The starting design is a nanobody directed at the abasic site processing protein from Bacteroidota. All structures and binding effects described here are inferred by computation, and none is measured.

Target: MCGRYSFAPKPKQLDAQMRDVQRPLELKISFNIAPTHTAYVIANNLPGQLQTMEWGLVPHWSTDGKNSGKLINARAEGIEEKPSFREAIHSKRCLVLADSFYEWRTEPGGRKIPYRIFPKNGDLLFMAGVWDEWKKGGEIKRTFSIITTTPNQEMSALHNRMPVILPDEKAQQLWLSSSFEEALALLHPVPDDSLSMYRVSEKLNKPGYDESDLHAALPEQPTLF

Starting nanobody: QVQLQESGGGLVQAGESLRLSCAASGGDFSLIAMGWFRQAPGKEREFVASINWIDDSTYAMDFVKGRFTISRDNSKNTLYLQMNSLKPEDTAVYYCAAIVSFSVRGGRVNRSYWGQGTQVTVSS

This is the structural model for those sequences.
Amino acid sequence: MCGRYSFAPKPKQLDAQMRDVQRPLELKISFNIAPTHTAYVIANNLPGQLQTMEWGLVPHWSTDGKNSGKLINARAEGIEEKPSFREAIHSKRCLVLADSFYEWRTEPGGRKIPYRIFPKNGDLLFMAGVWDEWKKGGEIKRTFSIITTTPNQEMSALHNRMPVILPDEKAQQLWLSSSFEEALALLHPVPDDSLSMYRVSEKLNKPGYDESDLHAALPEQPTLF
Amino acid sequence: QVQLQESGGGLVQAGESLRLSCAASGGDFSLIAMGWFRQAPGKEREFVASINWIDDSTYAMDFVKGRFTISRDNSKNTLYLQMNSLKPEDTAVYYCAAIVSFSVRGGRVNRSYWGQGTQVTVSS
Repeated sequence: MCGRYSFAPKPKQLDAQMRDVQRPLELKISFNIAPTHTAYVIANNLPGQLQTMEWGLVPHWSTDGKNSGKLINARAEGIEEKPSFREAIHSKRCLVLADSFYEWRTEPGGRKIPYRIFPKNGDLLFMAGVWDEWKKGGEIKRTFSIITTTPNQEMSALHNRMPVILPDEKAQQLWLSSSFEEALALLHPVPDDSLSMYRVSEKLNKPGYDESDLHAALPEQPTLF
Repeated sequence: QVQLQESGGGLVQAGESLRLSCAASGGDFSLIAMGWFRQAPGKEREFVASINWIDDSTYAMDFVKGRFTISRDNSKNTLYLQMNSLKPEDTAVYYCAAIVSFSVRGGRVNRSYWGQGTQVTVSS
């Protein structure tokens, strides 16, 4: 389950990968985006523009419109059949912007060690997502889920799921604008050896802690090979 | 075997500067990150500053921002820490650490390495 990520892009990443995207003059940075937080997406309703949505999809048919943070992920497998996602996968697709995401490795004894995961080539992450719009009494709430798939080799050591990452502009454009069948074909793990990772501070476990030291690598104690 | 060679520690007066160096060598490896940690007597080892070797991003704790500057020489696999306006509270053993990636059969693995440490002592 992808349950935490960051958006702290570098100027070079913005220039290379978001040059043509209309965005706020000042981007809001976060090192610790958690369920129910507001985050940046590029959605197919306005594909040249950066938008904010809440993480944790609230289906348009929800009676109360509450974001419980339970629908933060949508499994690629069978997504077209799930009531919360089956309409969104056809017509409400988005790119979820990140510079890294986090996962916890469970060690013998049950201790959970957080890792920062990011592209080996230094690019921003564009994760495949679905969104929905809930409306009641003039209130409008736009929310999203991150689509997950089976892990590639490096992620399998940490977890049995990973986000669907769209690694280039062609894949990103197809995700936003293509037919349902073409979009589904994109929902697979990135190739092995696409991602780097390192351990980070357990301060990450506090969702209200949002400081840049969360991106600092924490070396493990030396081990014998 | 990756080895980390630290240098540049010593005894200085408050307000003075020191520059620490750490060179990584030994074998065929790819650096992912390097950083400085410190340990004062009776305290746990704490993060000071680091560089992500892939995108050149730097990170530093608030207690050193504006005084310490981390940098690298990629051609020499060498990490630096320029420590200005030193205070007695900066007295500690400073450790260099590196996270490296190796190719192994069936993929890649990460390993962490630590230097032996260099003493920095700041007298008032």

Numbering is sequential along each chain, with no antibody scheme. The nanobody's framework residues Phe37 and Trp114 and CDR3 residues Ala97, Ile99 and Ser112 gather around target Pro219, while its Phe47 and Tyr59 lie against target Ala216. In CDR2, Ile54 rests on target Phe118. CDR3 also hydrogen-bonds to the target's Met197 backbone through Asn110, and to its Gln153 through the Gly106 backbone. This is the initial baseline, the design against which a candidate is compared until one displaces it.

## Candidate 1

The replacements are Ser50→Lys + Ser57→Gly + Tyr113→Leu. Ser50 grazes target Ala216 and Ala217, Ser57 grazes target Lys10, and Tyr113 has no consistent partner.

Versus the baseline, this variant is predicted to be much the weaker binder, and it is dropped. No reliable pose emerges. A long, charged lysine may fit poorly beside the target's alanines, but its effect cannot be separated from the others.

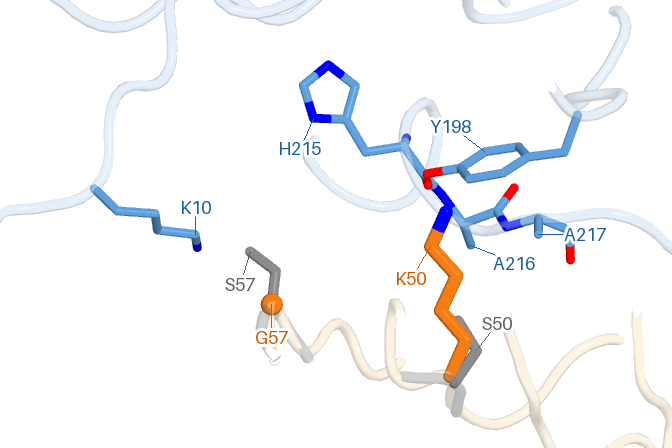
Ser50→Lys + Ser57→Gly laid onto the baseline pose, with old side chains gray, new ones orange, and target residues including Lys10, Ala216 and Ala217 blue. Dashes in these pictures mark polar contacts in a single prediction; the discussion ignores those that don't recur across predictions.

## Candidate 2

In Ile54→Val + Ser57→Gln + Val109→Pro, Ile54 starts against target Phe118, Ser57 at the edge of target Lys10, and Val109 without a lasting contact.

The variant is predicted to bind better and becomes the baseline. Val54 loses steady contact, while Gln57 and Pro109 only brush target Lys10 and Arg105, respectively. Binder Arg108 leaves target Asp193 and Lys120, and binder Gly106 loses its hydrogen bond. Relief of the Arg108–Lys120 repulsion may help, as may proline's stiffening of CDR3.

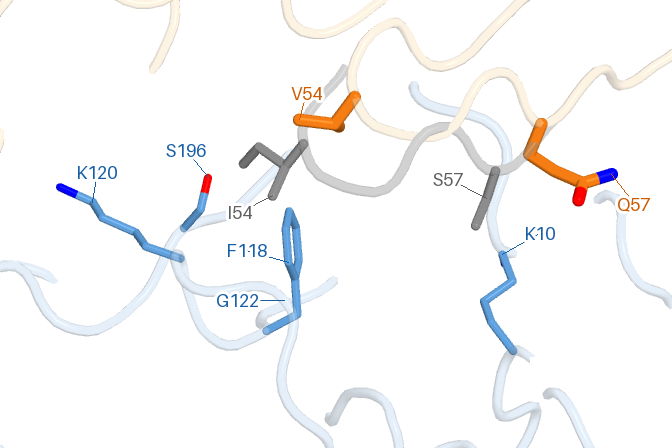
Ile54→Val + Ser57→Gln near target Lys10, Phe118 and Lys120.

## Candidate 3

Next is Ile32→Gly + Gly106→Asp + Ser112→Thr. Ile32 in CDR1 skims target Tyr198, and Gly106 is now free. Ser112 contacts target Pro219 and Glu220, hydrogen-bonding to the latter's backbone.

In the calculation, the combination appears to compromise binding severely, so the baseline stays. The pose is unresolved. Adding one glycine and removing another could disturb both loops.

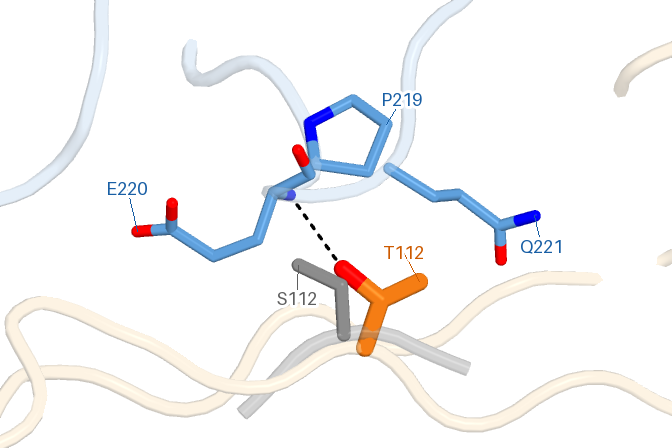
Ser112→Thr beside target Pro219, Glu220 and Gln221.

## Candidate 4

Tyr59→Lys + Asn110→Arg + Ser112→Thr alters Tyr59, which lies on target His215 and Ala216, and Asn110 and Ser112, which bond to the target backbone at Met197 and Glu220.

With these included, the binder is expected to fall far short of the baseline, which is kept. No dependable pose is found. Long cationic side chains plausibly suit neither Tyr59's packing role nor Asn110's short reach to the backbone.

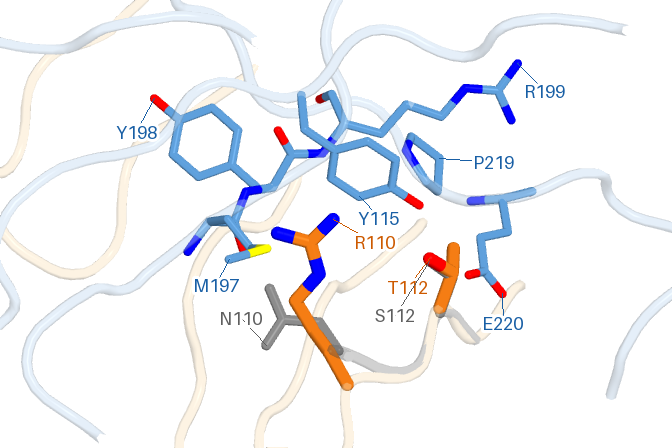
Asn110→Arg + Ser112→Thr laid onto the baseline pose, near target Met197, Pro219 and Glu220.

## Candidate 5

Tyr59→Leu + Ser101→His + Arg105→Tyr changes the tyrosine on target His215 and Ala216, plus two CDR3 residues without regular partners.

Carrying these, the binder is improved in predicted binding and takes over as the baseline. Leu59 settles against target Ser212, Asp213 and Ala216, His101 hydrogen-bonds to target Asp193, and Tyr105 remains free. Binder Asn110 gains contact with target Glu220, although binder Arg108 nears the like-charged target Arg105. Leucine's fit and the new hydrogen bond are both plausible contributors.

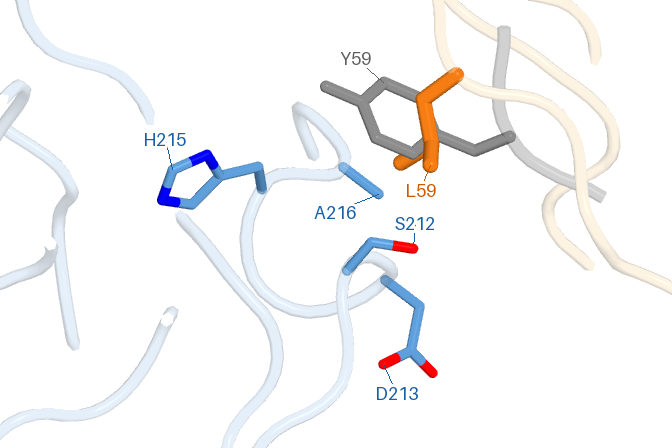
Tyr59→Leu among target Ser212, Asp213, His215 and Ala216.

## Candidate 6

The replacements are Asp55→Glu + Leu59→Phe + Tyr105→Met. Asp55 forms a salt bridge with target Lys10, Leu59 covers target Ser212, Asp213 and Ala216, and Tyr105 is unengaged.

This variant is classed as strongly affinity-lowering in the prediction and is set aside. Glu55 additionally reaches target Arg116 and Phe118, though near the acidic Asp99, and Met105 brushes target Gln153. Phe59 loses target Asp213, binder Phe37 loses target Leu218, and binder Pro109 loses target Tyr115 and Leu158. That lost packing may outweigh the gains, which include a hydrogen bond from binder Asn52 to target Tyr198.

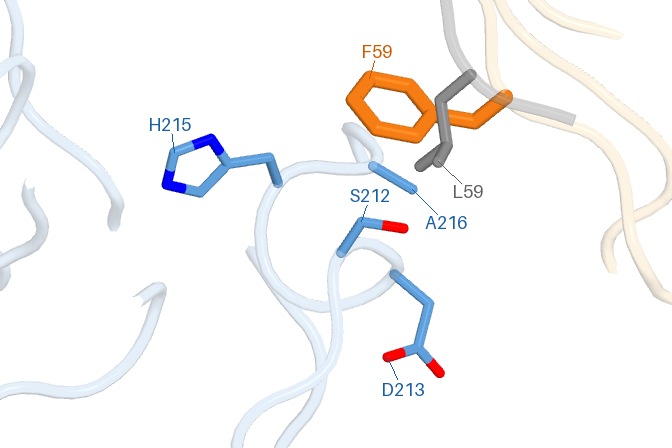
Leu59→Phe beside target Ser212, Asp213 and Ala216.

## Candidate 7

In Val54→Leu + Asp55→Glu + Ala97→Met, Val54 by now rests on target Phe118, Asp55 pairs with target Lys10, and Ala97 touches target Pro219.

Versus the baseline, this is predicted to be the stronger binder, and all three replacements carry forward. Leu54 and Met97 keep their predecessors' partners. Glu55 trades target Lys10 for a salt bridge with Arg116 and contact with Phe118, again near Asp99. Larger side chains may fill the interface better, although binder Ile99 loses target Tyr198 and Pro219. Glu55 also appeared in candidate 6, so it does not guarantee a gain.

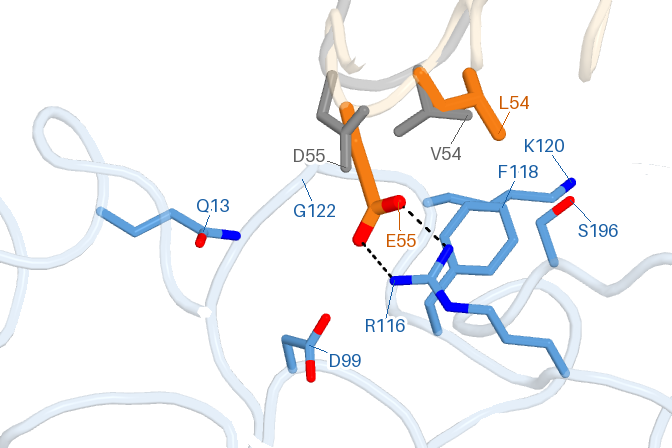
Val54→Leu + Asp55→Glu near target Asp99, Arg116 and Phe118.

## Candidate 8

Ser30→Lys + Leu54→Val + Val104→Pro replaces the leucine on target Phe118 and two loop residues that make no steady contact.

The variant is predicted to bind worse, leaving the baseline in place. Val54 touches target Phe118 and Lys120, but Lys30 and Pro104 find no partner. Binder Pro109 loses target Tyr115 and binder Arg108 loses target Glu220, suggesting a less well-seated CDR3.

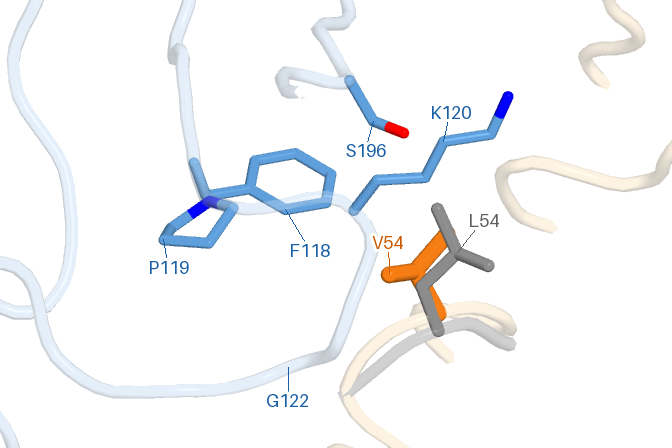
Leu54→Val beside target Phe118 and Lys120.

## Candidate 9

The set here is Leu54→Val + Val104→Pro + Gly106→Ser. Leu54 sits on target Phe118, while Val104 and Gly106 are unengaged.

By computation, it appears to boost binding, and it becomes the baseline. Val54 again meets target Phe118 and Lys120, and Pro104 now nestles against target Gln153, Glu154 and Asp193. Binder Tyr105 hydrogen-bonds to target Asp192, and binder Ile32 and Ile99 engage target Ser196 and Tyr198, respectively.

Relative to candidate 8, the differences are gaining Ser106 and keeping Ser30. Neither replacement site shows steady contact, so the effect is probably indirect, perhaps through loop shape.

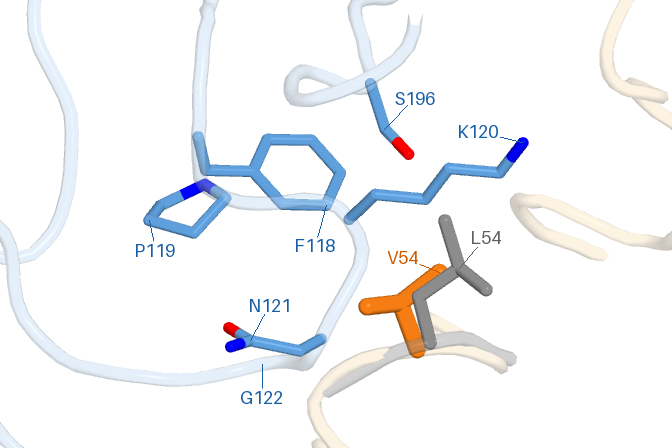
Leu54→Val with target Phe118, Lys120 and Ser196.

## Candidate 10

In Ala33→Pro + Glu55→Asp + Pro104→Tyr, Ala33 grazes target Ala217. Glu55 currently bridges target Lys10 and Arg116, and Pro104 lies on target Gln153, Glu154 and Asp193.

With these included, the binder is expected to underperform the baseline badly and is discarded. Its placement is uncertain. Aspartate shortens the reach to the basic residues, and both proline changes could reshape loops.

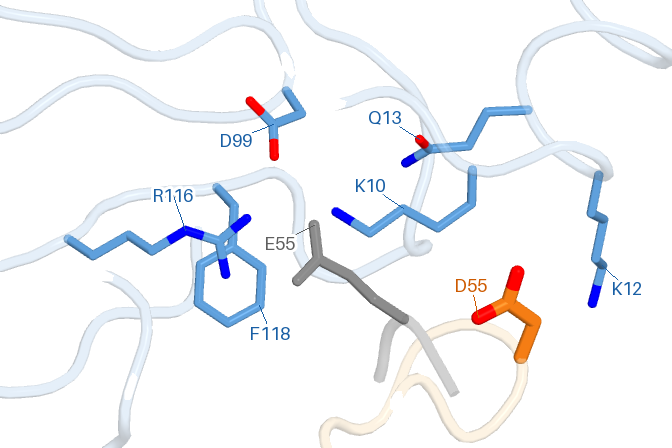
Glu55→Asp laid onto the baseline pose, near target Lys10, Asp99, Arg116 and Phe118.

## Candidate 11

Asn52→Asp + Val54→Ile + Ser112→Gly changes two CDR2 residues on target Phe118, along with the serine at target Pro219 and Glu220.

Carrying these, the binder is greatly impaired in predicted binding, and the baseline holds. No trustworthy pose results. Isoleucine occupied position 54 in the starting complex, so a charge against the aromatic ring or extra flexibility at 112 seems a likelier cause.

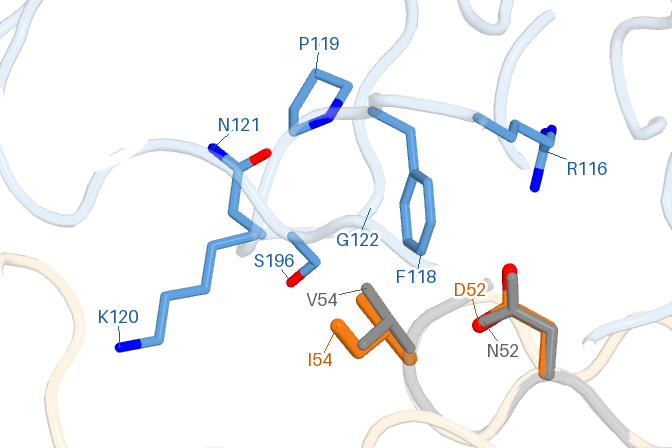
Val54→Ile + Asn52→Asp laid onto the baseline pose, near target Arg116, Phe118 and Lys120.

## Candidate 12

The replacements are Asn52→Tyr + Leu59→Phe + Pro104→Gly. The old residues sit on target Phe118, the Ser212–Ala216 stretch, and the Gln153, Glu154 and Asp193 patch, respectively.

The variant is predicted to be sharply affinity-lowering and is not kept. There is no settled pose to inspect. The rings may crowd CDR2, while glycine removes proline's packing and rigidity.

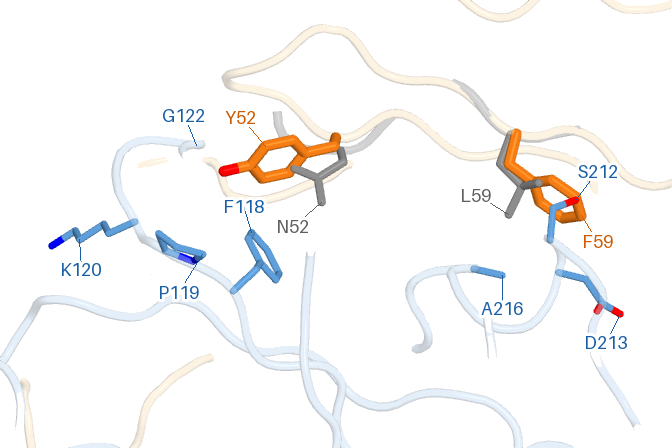
Leu59→Phe + Asn52→Tyr laid onto the baseline pose, near target Phe118, Asp213 and Ala216.

## Candidate 13

In Ser50→Asn + Arg108→Gly + Ser112→Thr, Ser50 lightly touches target Ala217, and Arg108 target Ala157 and Thr223. Ser112 holds target Pro219 and the Glu220 backbone.

Versus the baseline, this is predicted to be the weaker binder and is dropped. Thr112 preserves serine's contacts, Gly108 has none, and Asn50 bonds to the target's Ala217 backbone. However, binder Ile32, Met97 and Ile99 lose target Ser196, Pro219 and Tyr198, respectively. The added bond probably does not repay that packing.

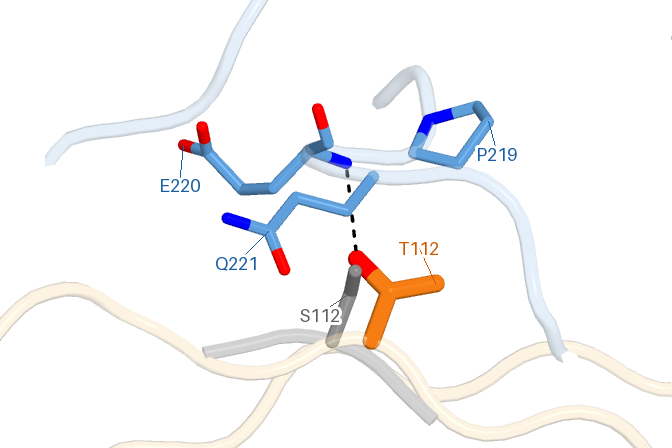
Ser112→Thr next to target Pro219 and Glu220.

## Candidate 14

Leu59→Ile + Tyr105→Arg + Ser112→Tyr alters Leu59 on target Ser212, Asp213 and Ala216, Tyr105 on target Gln153 and Asp192, and Ser112 at target Pro219 and Glu220.

The variant is predicted to bind far worse, so the baseline remains. Ile59 adds target His215, but Arg105 loses the bond to target Asp192 and Tyr112 the bond to the target's Glu220 backbone. Binder Pro109 also leaves target Met197. New hydrogen bonds from binder Ser50 and Gln57 apparently cannot offset the loosened CDR3.

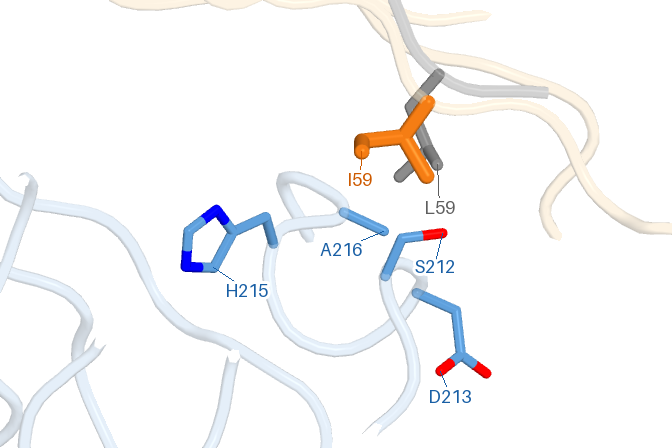
Leu59→Ile among target Ser212, Asp213, His215 and Ala216.

## Candidate 15

Tyr105→Val + Pro109→Ala + Ser112→Glu lies entirely in CDR3. Tyr105 engages target Gln153 and Asp192, Pro109 target Tyr115, Leu158 and Met197, and Ser112 target Pro219 and Glu220.

In the model, this appears to compromise binding heavily, and it is rejected. Glu112 keeps the backbone bond, but Val105 and Ala109 disengage, and binder Met97 and Ile99 lose target Pro219 and Tyr198. The smaller side chains probably leave these surfaces unfilled.

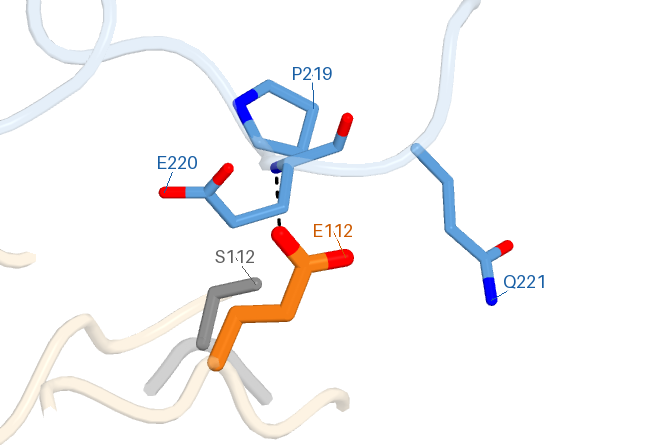
Ser112→Glu beside target Pro219, Glu220 and Gln221.

## Candidate 16

In Val54→Glu + Tyr105→Asn + Ser112→Tyr, Val54 starts on target Phe118 and Lys120, Tyr105 on target Gln153 and Asp192, and Ser112 on target Pro219 and Glu220.

With these included, the binder is expected to trail the baseline by a wide margin and is not adopted. The pose shifts, taking binder Phe37 and Phe47 off target Leu218 and Ala216. Glu54 finds no partner despite the nearby lysine, and Asn105 bonds to target Gln153 rather than Asp192. Tyr112 retains the backbone bond, so that bond alone seems insufficient.

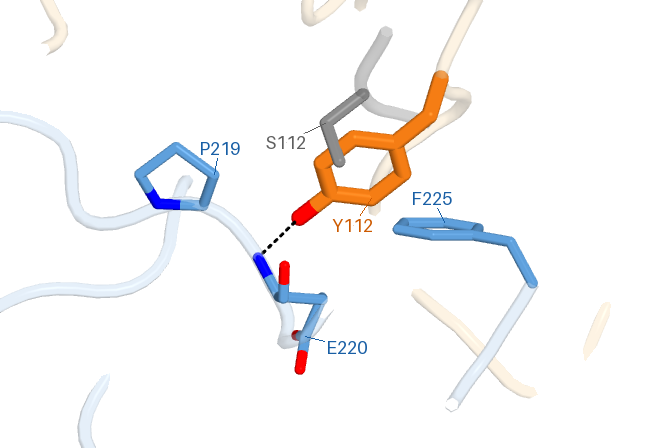
Ser112→Tyr near target Pro219, Glu220 and Phe225.

## Candidate 17

The replacements are Leu59→Val + Ile99→Gly + Tyr105→His. Leu59 covers target Ser212, Asp213 and Ala216, Ile99 target Tyr198 and Ala217, and Tyr105 target Gln153 and Asp192.

Carrying these, the binder is heavily impaired in predicted binding, and the baseline stands. Val59 exchanges target Ser212 for His215, while Gly99 and His105 lose their contacts. Binder Pro104 and Pro109 slip off target Glu154 and Tyr115. Removing isoleucine's bulk and tyrosine's reach plausibly unseats CDR3.

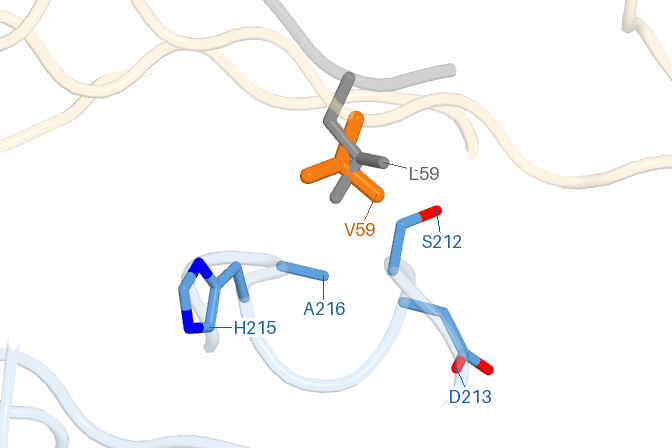
Leu59→Val beside target Ser212, Asp213, His215 and Ala216.

## The resulting design

Candidate 9 is the best overall, with a confidently modelled interface and far better predicted binding than the start. It carries Ile54→Val + Glu55 in place of aspartate + Ser57→Gln + Tyr59→Leu + Ala97→Met + Ser101→His + Val104→Pro + Arg105→Tyr + Gly106→Ser + Val109→Pro.

Final nanobody: QVQLQESGGGLVQAGESLRLSCAASGGDFSLIAMGWFRQAPGKEREFVASINWVEDQTLAMDFVKGRFTISRDNSKNTLYLQMNSLKPEDTAVYYCMAIVHFSPYSGRPNRSYWGQGTQVTVSS

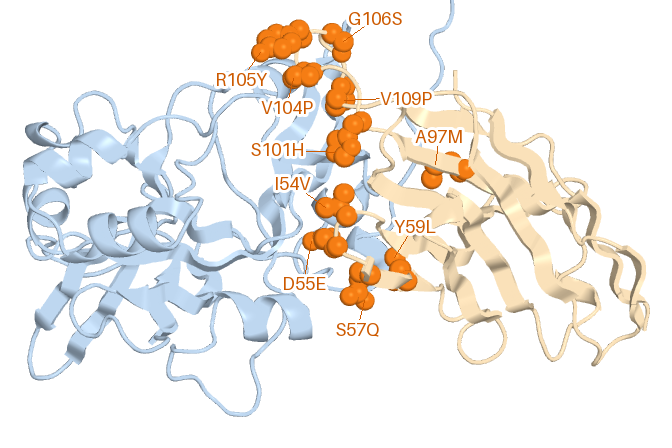
The whole final complex, with the target pale blue, the binder pale orange, and side chains that differ from the start as orange spheres.

## What the predictions favor

Since replacements came in groups, individual preferences are inferences. The predictions favor nonpolar cover over the target's Ala216–Pro219 stretch, supplied by binder Phe37, Phe47, Met97, Ile99 and Trp114. Beside it, the small polar Asn110 and Ser112 bond to the target backbone at Met197 and Glu220.

In CDR2, they favor Asn52 and an aliphatic residue at 54 against target Phe118, glutamate at 55 to reach target Lys10 and Arg116, and leucine at 59 against target Ser212, Asp213 and Ala216. In CDR3, they favor Pro104 on target Gln153, Glu154 and Asp193, Tyr105 bonding to target Asp192, and Pro109 on target Tyr115, Leu158 and Met197.

They disfavor combinations that put glycine at packing positions, add charge at binder 50, 52, 54 or 59, replace Ser112, or gain hydrogen bonds at the cost of CDR3 packing.